A helical tyrosine lay between two nanobody loops at this site on the target, a NUDIX family hydrolase from Butyrivibrio crossotus. All structures and binding outcomes described here were predicted by computation, and none came from an assay.

Target sequence: MQIEIEIDNYISFDTFKERKAARAIIKDGDRFLLVRGPEGDFKFPGGGQENGENLSKTLCREVMEETGYEIAGGTIRDFGTVKELRKKTGTVVMLSHYFTCCVTGKSEVHNGDYVPVWLTLKEAFAINSGIKDYEKFPWVLRENYVMEYLLHNRHV

Starting nanobody: EVQLVESGGGLVQPGGSLTLSCAASGFIWHISSKAWYRQAPGKKRELVAGINYLGTIDYMDSVKGRFTISRDNAKNSVYLQMNSLRAEDTAVYYCATPRNGIHSSLSESKFDLWGQGTLVTVSS

Predicted starting complex, target first:
């Protein structure tokens, strides 16, 4: 899966910066590990790459920080990318890399802004679809695209 | 491969009505922009109606109040209700959408998946 989300008639810049994120698709039966944000939205666990990281390190760090789960070694597989082009971000282009992976164990980790939850994508997509203000909640558009894609392509 | 298939074109008298339908053969994200374009012989292809990812609808001036775009996400379909048809509406009508992505713009360059077209003829 490779998709582009272009908002507000974005105009490409010759000197754009690319920011990378790693996001995890973690399944157990019909349920997926998601995080609930303070707005009641659901997201795949993940976040922005930090200096000195490759995307696998970013993925493992963000999953641990947000959910307390450890990614099982050797299970990370490329799923796809979402490029976000927004006039409000100017010269910054956001590139989210999605990976399928498995988890092994959980530690007690608290993130005040996020609550880990195992739920179906159908439930998560339905709740997120009630959030229509894509200017205030731009990540909902990205996450809903990925959730709907997975609902149509069940061999993840 | 995803395909768009238009239907509902035909011959109609001035003042008549037609409903055009466009169905996708595979996954098209329901919030992706959808548009109807038309091309009359010897003319440039032009946007007739479009609906963007926010649900904002845009019509060309000559069809406002006569044509209505709609979509049915459950059927993966988009429609164009055409009322009060005029001879100048005679054209091949095309359905279009982005193949992979979401774009706020309805400019033609953002649409890379096109149907084969359906002919609408309005004759006196």

Residues are numbered sequentially along each chain, without an antibody numbering scheme. The tyrosine, target Tyr145, initially met binder Trp29 of CDR1 and Ile102 of CDR3. CDR1 also covered the target's helical Glu148, Tyr149 and His152, CDR2 reached its loop residue Tyr134, and CDR3 paired with the strand carrying its Glu4 and Glu6.

With H30S, in CDR1, predicted binding came out stronger than for the starting design. Binder His30 had rested against target Phe125 and Glu148 and hydrogen-bonded to the latter. Serine gave up the packing but bonded to Glu148 through both side chain and backbone, while binder Ser104 lost a bond to the backbone of target Asn9. A small hydroxyl side chain probably let the loop approach the carboxylate more favorably. H30S was carried forward.

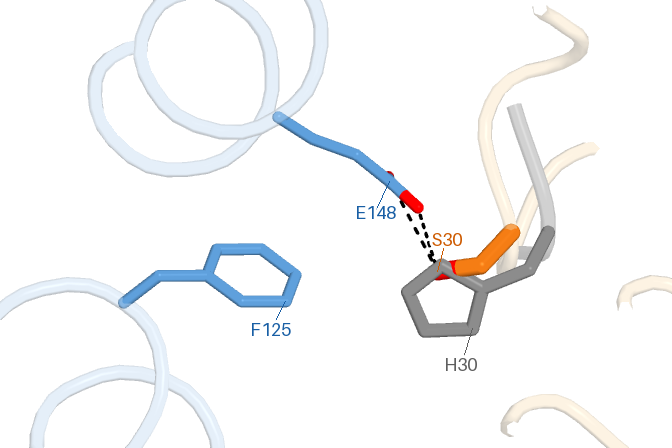
H30S is shown beside target Phe125 and Glu148, with the old side chain gray, the new one orange and target residues blue. Each close-up shows one of several predicted models, with close polar atoms joined by dashes; only those that persist from model to model count as bonds in the text.

With F27G in place, the modelled binder appeared to underperform the running best by a wide margin. In CDR1, Phe27 had lain against target Tyr145, Glu148, Tyr149 and His152. Glycine offered only a backbone hydrogen bond to His152, apparently poor compensation for a ring nestled among aromatic neighbors.

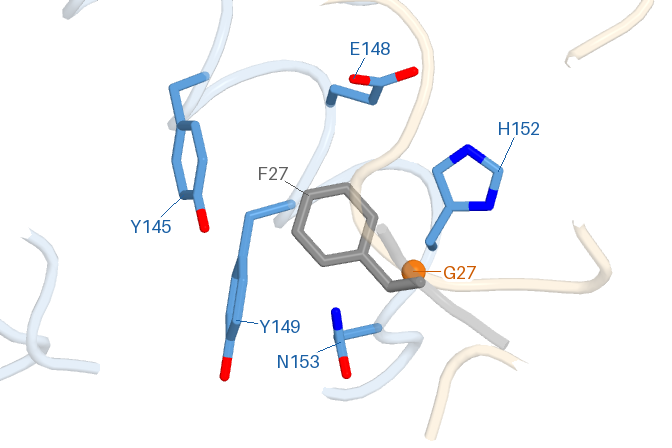
F27G is shown with target Tyr145, Glu148, Tyr149, His152 and Asn153.

For S30N, the call was that predicted binding went down. Asparagine preserved serine's hydrogen bonds to target Glu148 and added packing against it. Since histidine had also fared worse than serine, small size seemed to matter more here than extra contact.

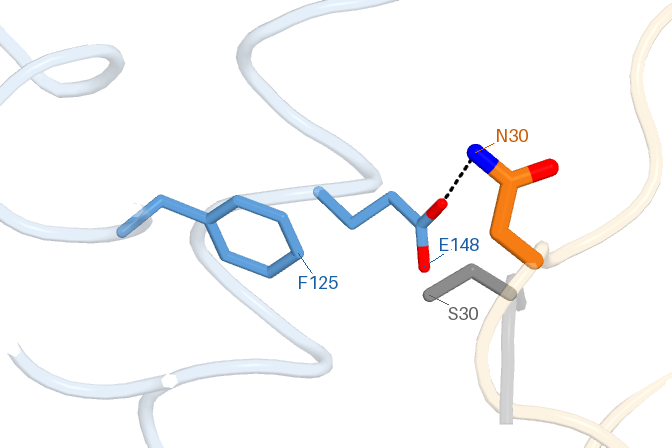
S30N is shown with target Phe125 and Glu148.

The CDR1 mutation I28N counted as a predicted loser for binding the target. Isoleucine had only grazed target Glu148, whereas asparagine pressed against Tyr145, Glu148 and Tyr149 and hydrogen-bonded to the Tyr145 backbone. These added contacts did not explain the loss, although stripping water from an amide can cost more than a new bond repays.

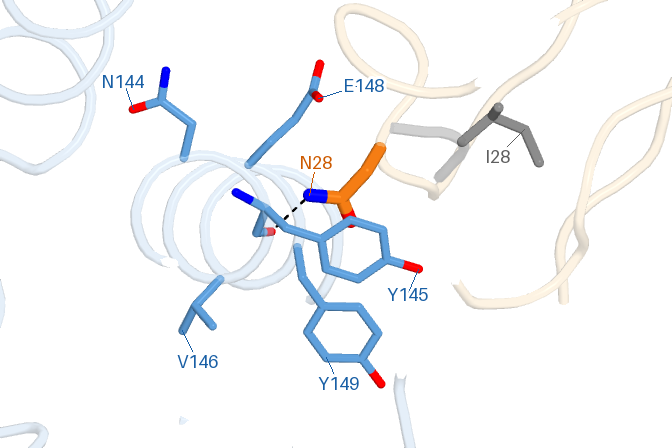
I28N is shown with target Asn144, Tyr145, Val146, Glu148 and Tyr149, the old binder laid onto the new pose.

When W29A was introduced, the computed verdict for binding was improvement. The CDR1 tryptophan had touched target Leu141 and Tyr145, and alanine retained only Tyr145. However, the backbone of binder Phe27 gained a hydrogen bond to target His152, and binder Asn100 reached target Ile3. Removing the bulky indole may have let both loops settle. W29A joined H30S in the running best.

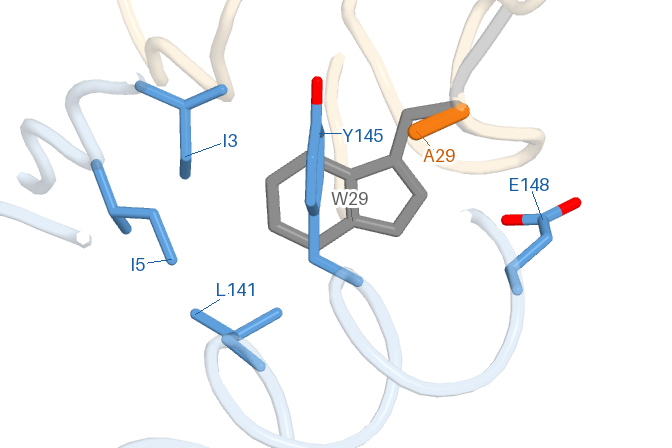
W29A is shown with target Ile3, Ile5, Leu141, Tyr145 and Glu148.

With I102H, in CDR3, predicted binding came out stronger than for the running best. Isoleucine had paired backbone to backbone with target Glu4 and Glu6 and leaned on Ile5 and Tyr145. Histidine kept just the Glu6 pairing and the Tyr145 contact. Binder Tyr53 also left target Ile7 and Tyr134, and binder Asn100 lost its backbone pairing with Glu4. An imidazole may suit a position between a tyrosine and an acidic strand, but the contacts alone did not account for the gain. I102H was retained.

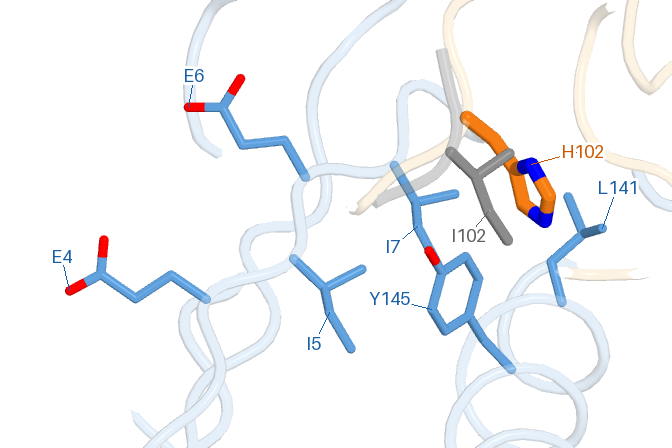
I102H is shown with target Glu4, Ile5, Glu6, Ile7, Leu141 and Tyr145.

With F27N in place, the candidate appeared to fall far short of the running best in predicted binding. Asparagine still met target Tyr149 and His152 but lost phenylalanine's contacts with Tyr145 and Glu148. A short polar amide presumably could not cover this broad, largely aromatic patch.

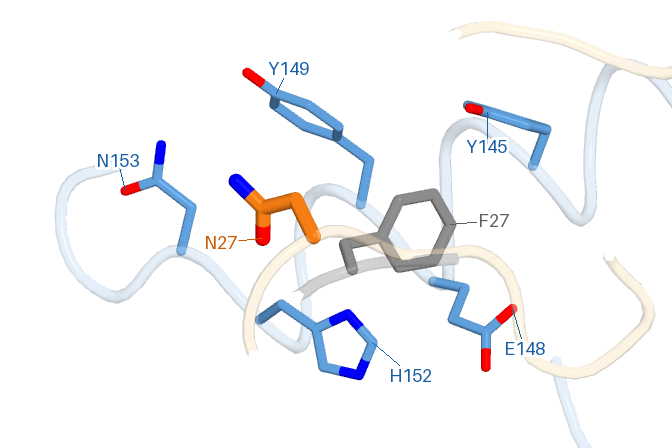
F27N is shown with target Tyr145, Glu148, Tyr149, His152 and Asn153.

The call for G101I was that computed binding dropped sharply. This CDR3 glycine had scarcely met target Tyr145. Isoleucine lay against target Ile5 and Tyr145 and paired with the Glu6 backbone, but the binder shifted, and its His102 lost both Glu6 and Tyr145. The new residue seemed to gain its contacts at its neighbor's expense.

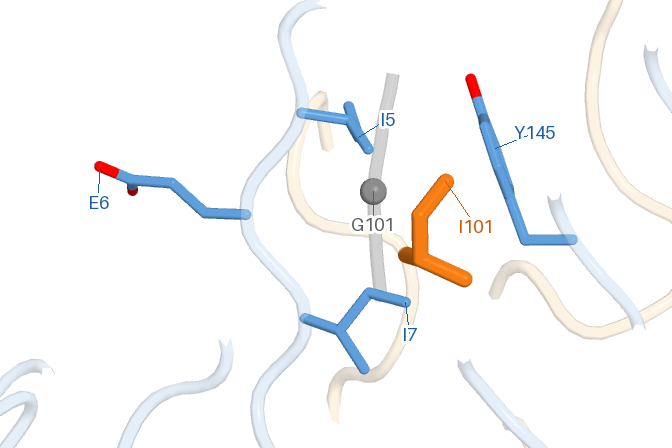
G101I is shown with target Ile5, Glu6, Ile7 and Tyr145.

H103T was a heavy loser for predicted binding. In CDR3, threonine exchanged histidine's packing against target Glu6 for a hydrogen bond. Binder Ile31 gained contact with target Leu141 and Tyr145, and binder Tyr53 with target Tyr134, but binder His102 came off Tyr145. The histidine at 103 may therefore have helped position its neighbor.

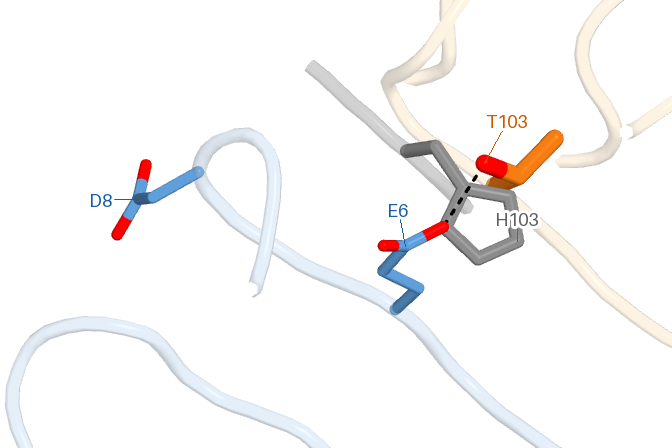
H103T is shown with target Glu6 and Asp8.

When L54V was introduced, the predicted verdict for binding was severe impairment. Both leucine and valine at this CDR2 position rested on target Tyr134, so the contacts left the result unexplained. The shorter, β-branched valine may have fitted the ring less well.

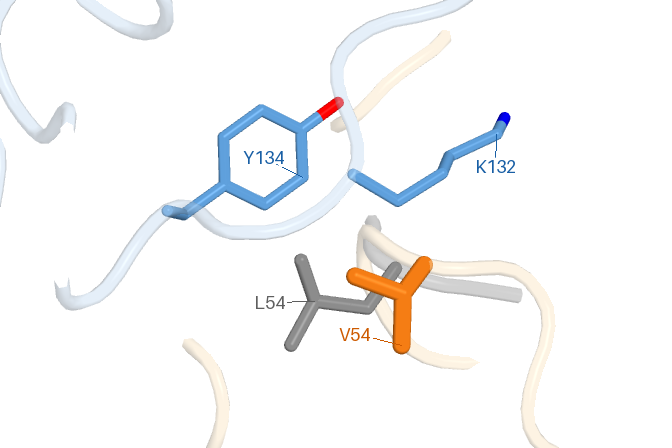
L54V is shown with target Lys132 and Tyr134, the old binder laid onto the new pose.

With N100G, modelled binding came out much weaker than for the running best. The CDR3 asparagine had only brushed target Glu4 and Tyr145. Glycine paired with the Glu4 backbone, and the binder moved: its Ile31 reached Tyr145, while its His102 traded Glu6 and Tyr145 for a hydrogen bond to Glu4. Asparagine perhaps supported a loop shape that flexible glycine could not hold.

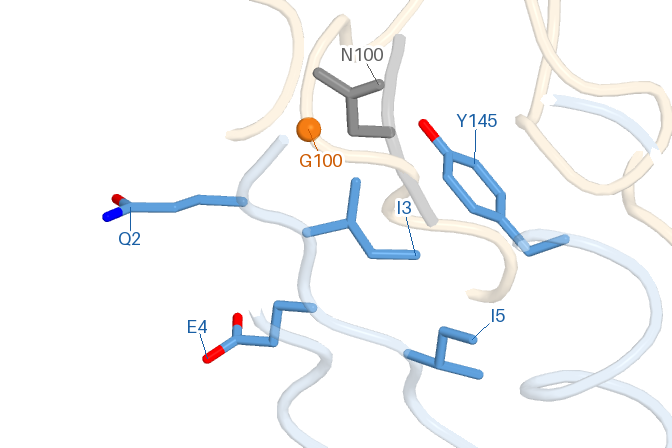
N100G is shown with target Gln2, Ile3, Glu4, Ile5 and Tyr145.

With S104N in place, the binder was predicted to underperform the running best badly. The CDR3 serine had made only glancing contact with target Lys87. Asparagine hydrogen-bonded through its backbone to target Glu6, and both touched and bonded to target Asn9. These gains gave no evident reason for the decline.

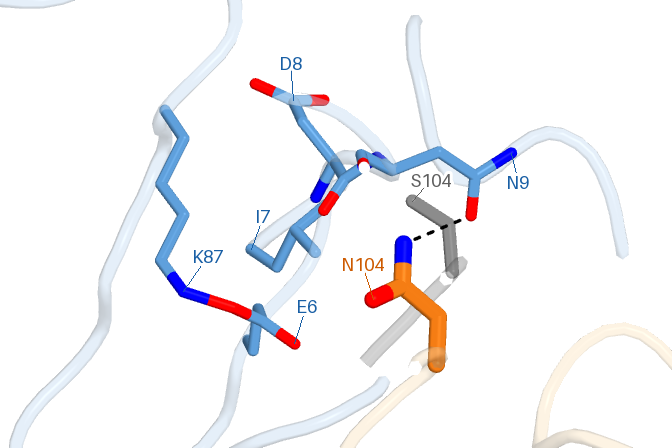
S104N is shown with target Glu6, Ile7, Asp8, Asn9 and Lys87.

For G101V, the call was a steep fall in expected binding. Where glycine had skimmed target Tyr145, valine lay against Glu4. Binder Ile31 gained target Leu141 and Tyr145, and binder Asn100 paired with the Glu4 backbone. As with isoleucine, the added contacts may have come at the price of a loop conformation accessible to glycine.

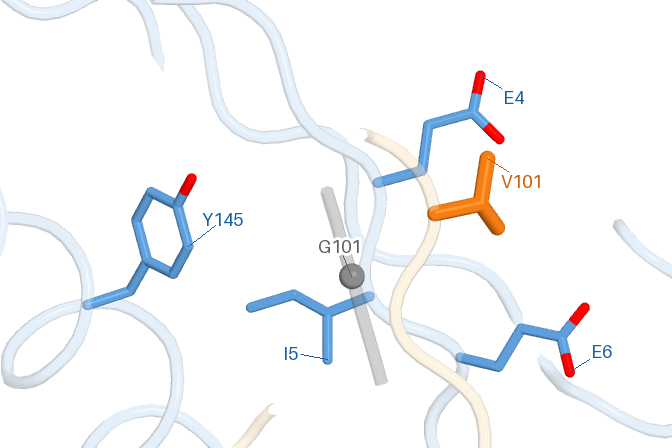
G101V is shown with target Glu4, Ile5, Glu6 and Tyr145.

G101R ranked as a predicted loser for binding the target. Arginine replaced glycine's faint contact with target Tyr145 by resting on Glu4, and the binder changed position. Its Ile31 met Tyr145, its Asn100 paired with Glu4, and its Ser104 bonded to target Asn9. The penalty was milder than for valine or isoleucine, suggesting that branching near the backbone mattered more than size.

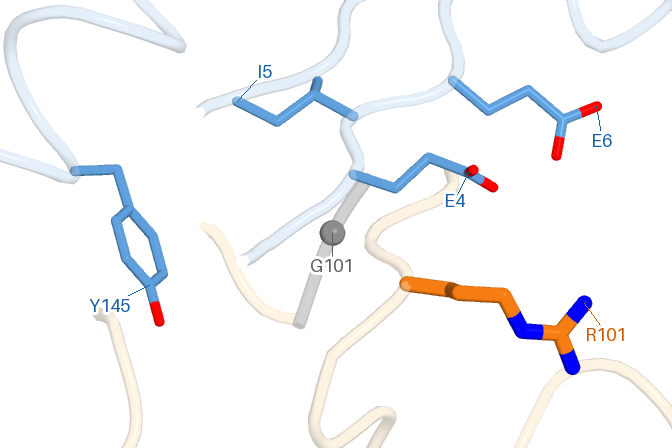
G101R is shown with target Glu4, Ile5, Glu6 and Tyr145.

When F27R was introduced, the computed verdict for binding was marked impairment. Of phenylalanine's target partners, arginine kept only Tyr149. Elsewhere, binder His103 reached target Glu4 and binder Lys110 formed a salt bridge with target Glu6. Neither apparently made up for placing a flexible, charged chain where a ring had fitted.

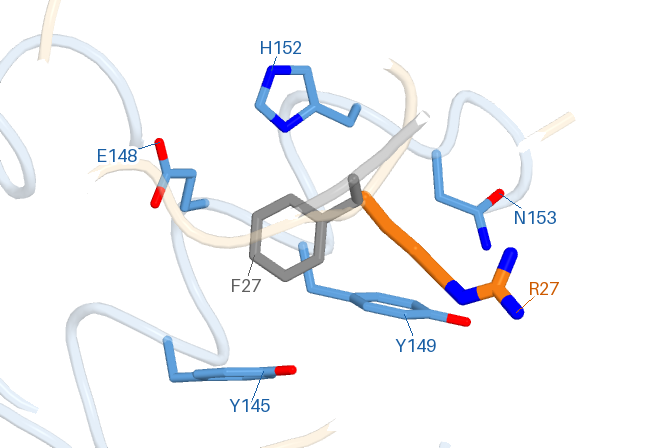
F27R is shown with target Tyr145, Glu148, Tyr149, His152 and Asn153.

With F27L, predicted binding came out far weaker than for the running best. Phenylalanine had spanned target Tyr145, Glu148, Tyr149 and His152, but the leucine candidate could not be placed reliably, so its contacts were unknown. The result suggested that hydrophobicity without a flat ring was insufficient.

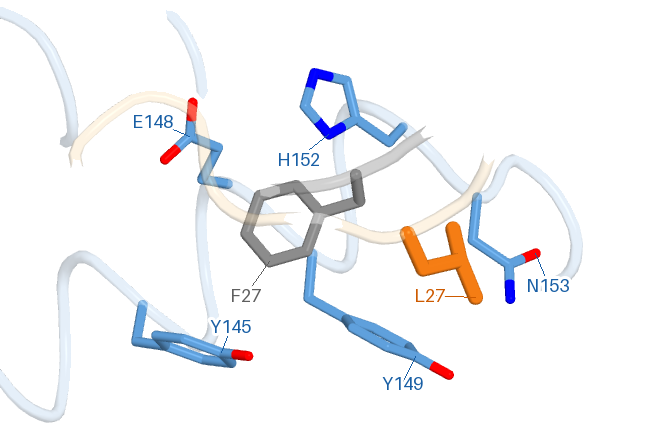
F27L is shown with target Tyr145, Glu148, Tyr149, His152 and Asn153.

The best design overall was H30S/W29A/I102H. It was predicted to bind far better than the start, with moderate confidence in the modelled interface.

Final nanobody: EVQLVESGGGLVQPGGSLTLSCAASGFIASISSKAWYRQAPGKKRELVAGINYLGTIDYMDSVKGRFTISRDNAKNSVYLQMNSLRAEDTAVYYCATPRNGHHSSLSESKFDLWGQGTLVTVSS

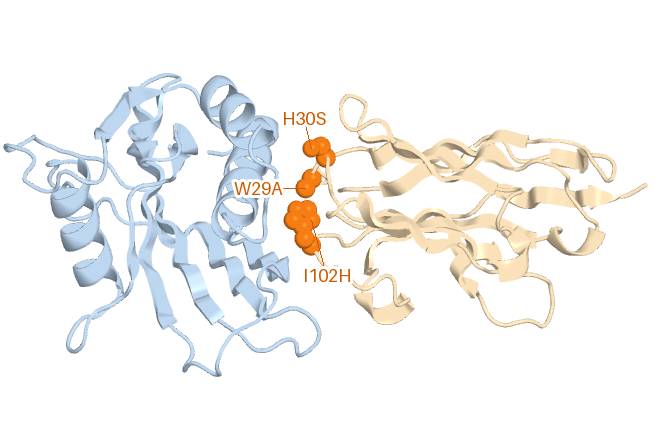
The final complex is shown with the target pale blue, the binder pale orange and the H30S/W29A/I102H side chains as orange spheres.

Against the target's helical face, the predictions favored phenylalanine at binder position 27, covering Tyr145, Glu148, Tyr149 and His152. Beside it they favored small residues: alanine at 29 against Tyr145, and serine at 30 hydrogen-bonding to Glu148. In CDR2, Tyr53 rested on target Leu141, and leucine was preferred to valine at 54 against target Tyr134. In CDR3, they favored histidine at 102, linking the target's Glu6 backbone to Tyr145, and histidine at 103 against Glu6.

The changes that the predictions disfavored were nonaromatic residues at binder position 27, bulk at 29 or 30, and side chains at 101, especially β-branched ones. The binder's Ile28, Asn100 and Ser104 hardly touched the target, yet each outperformed a replacement that made closer contact, so added contact alone was a poor reason to mutate a residue.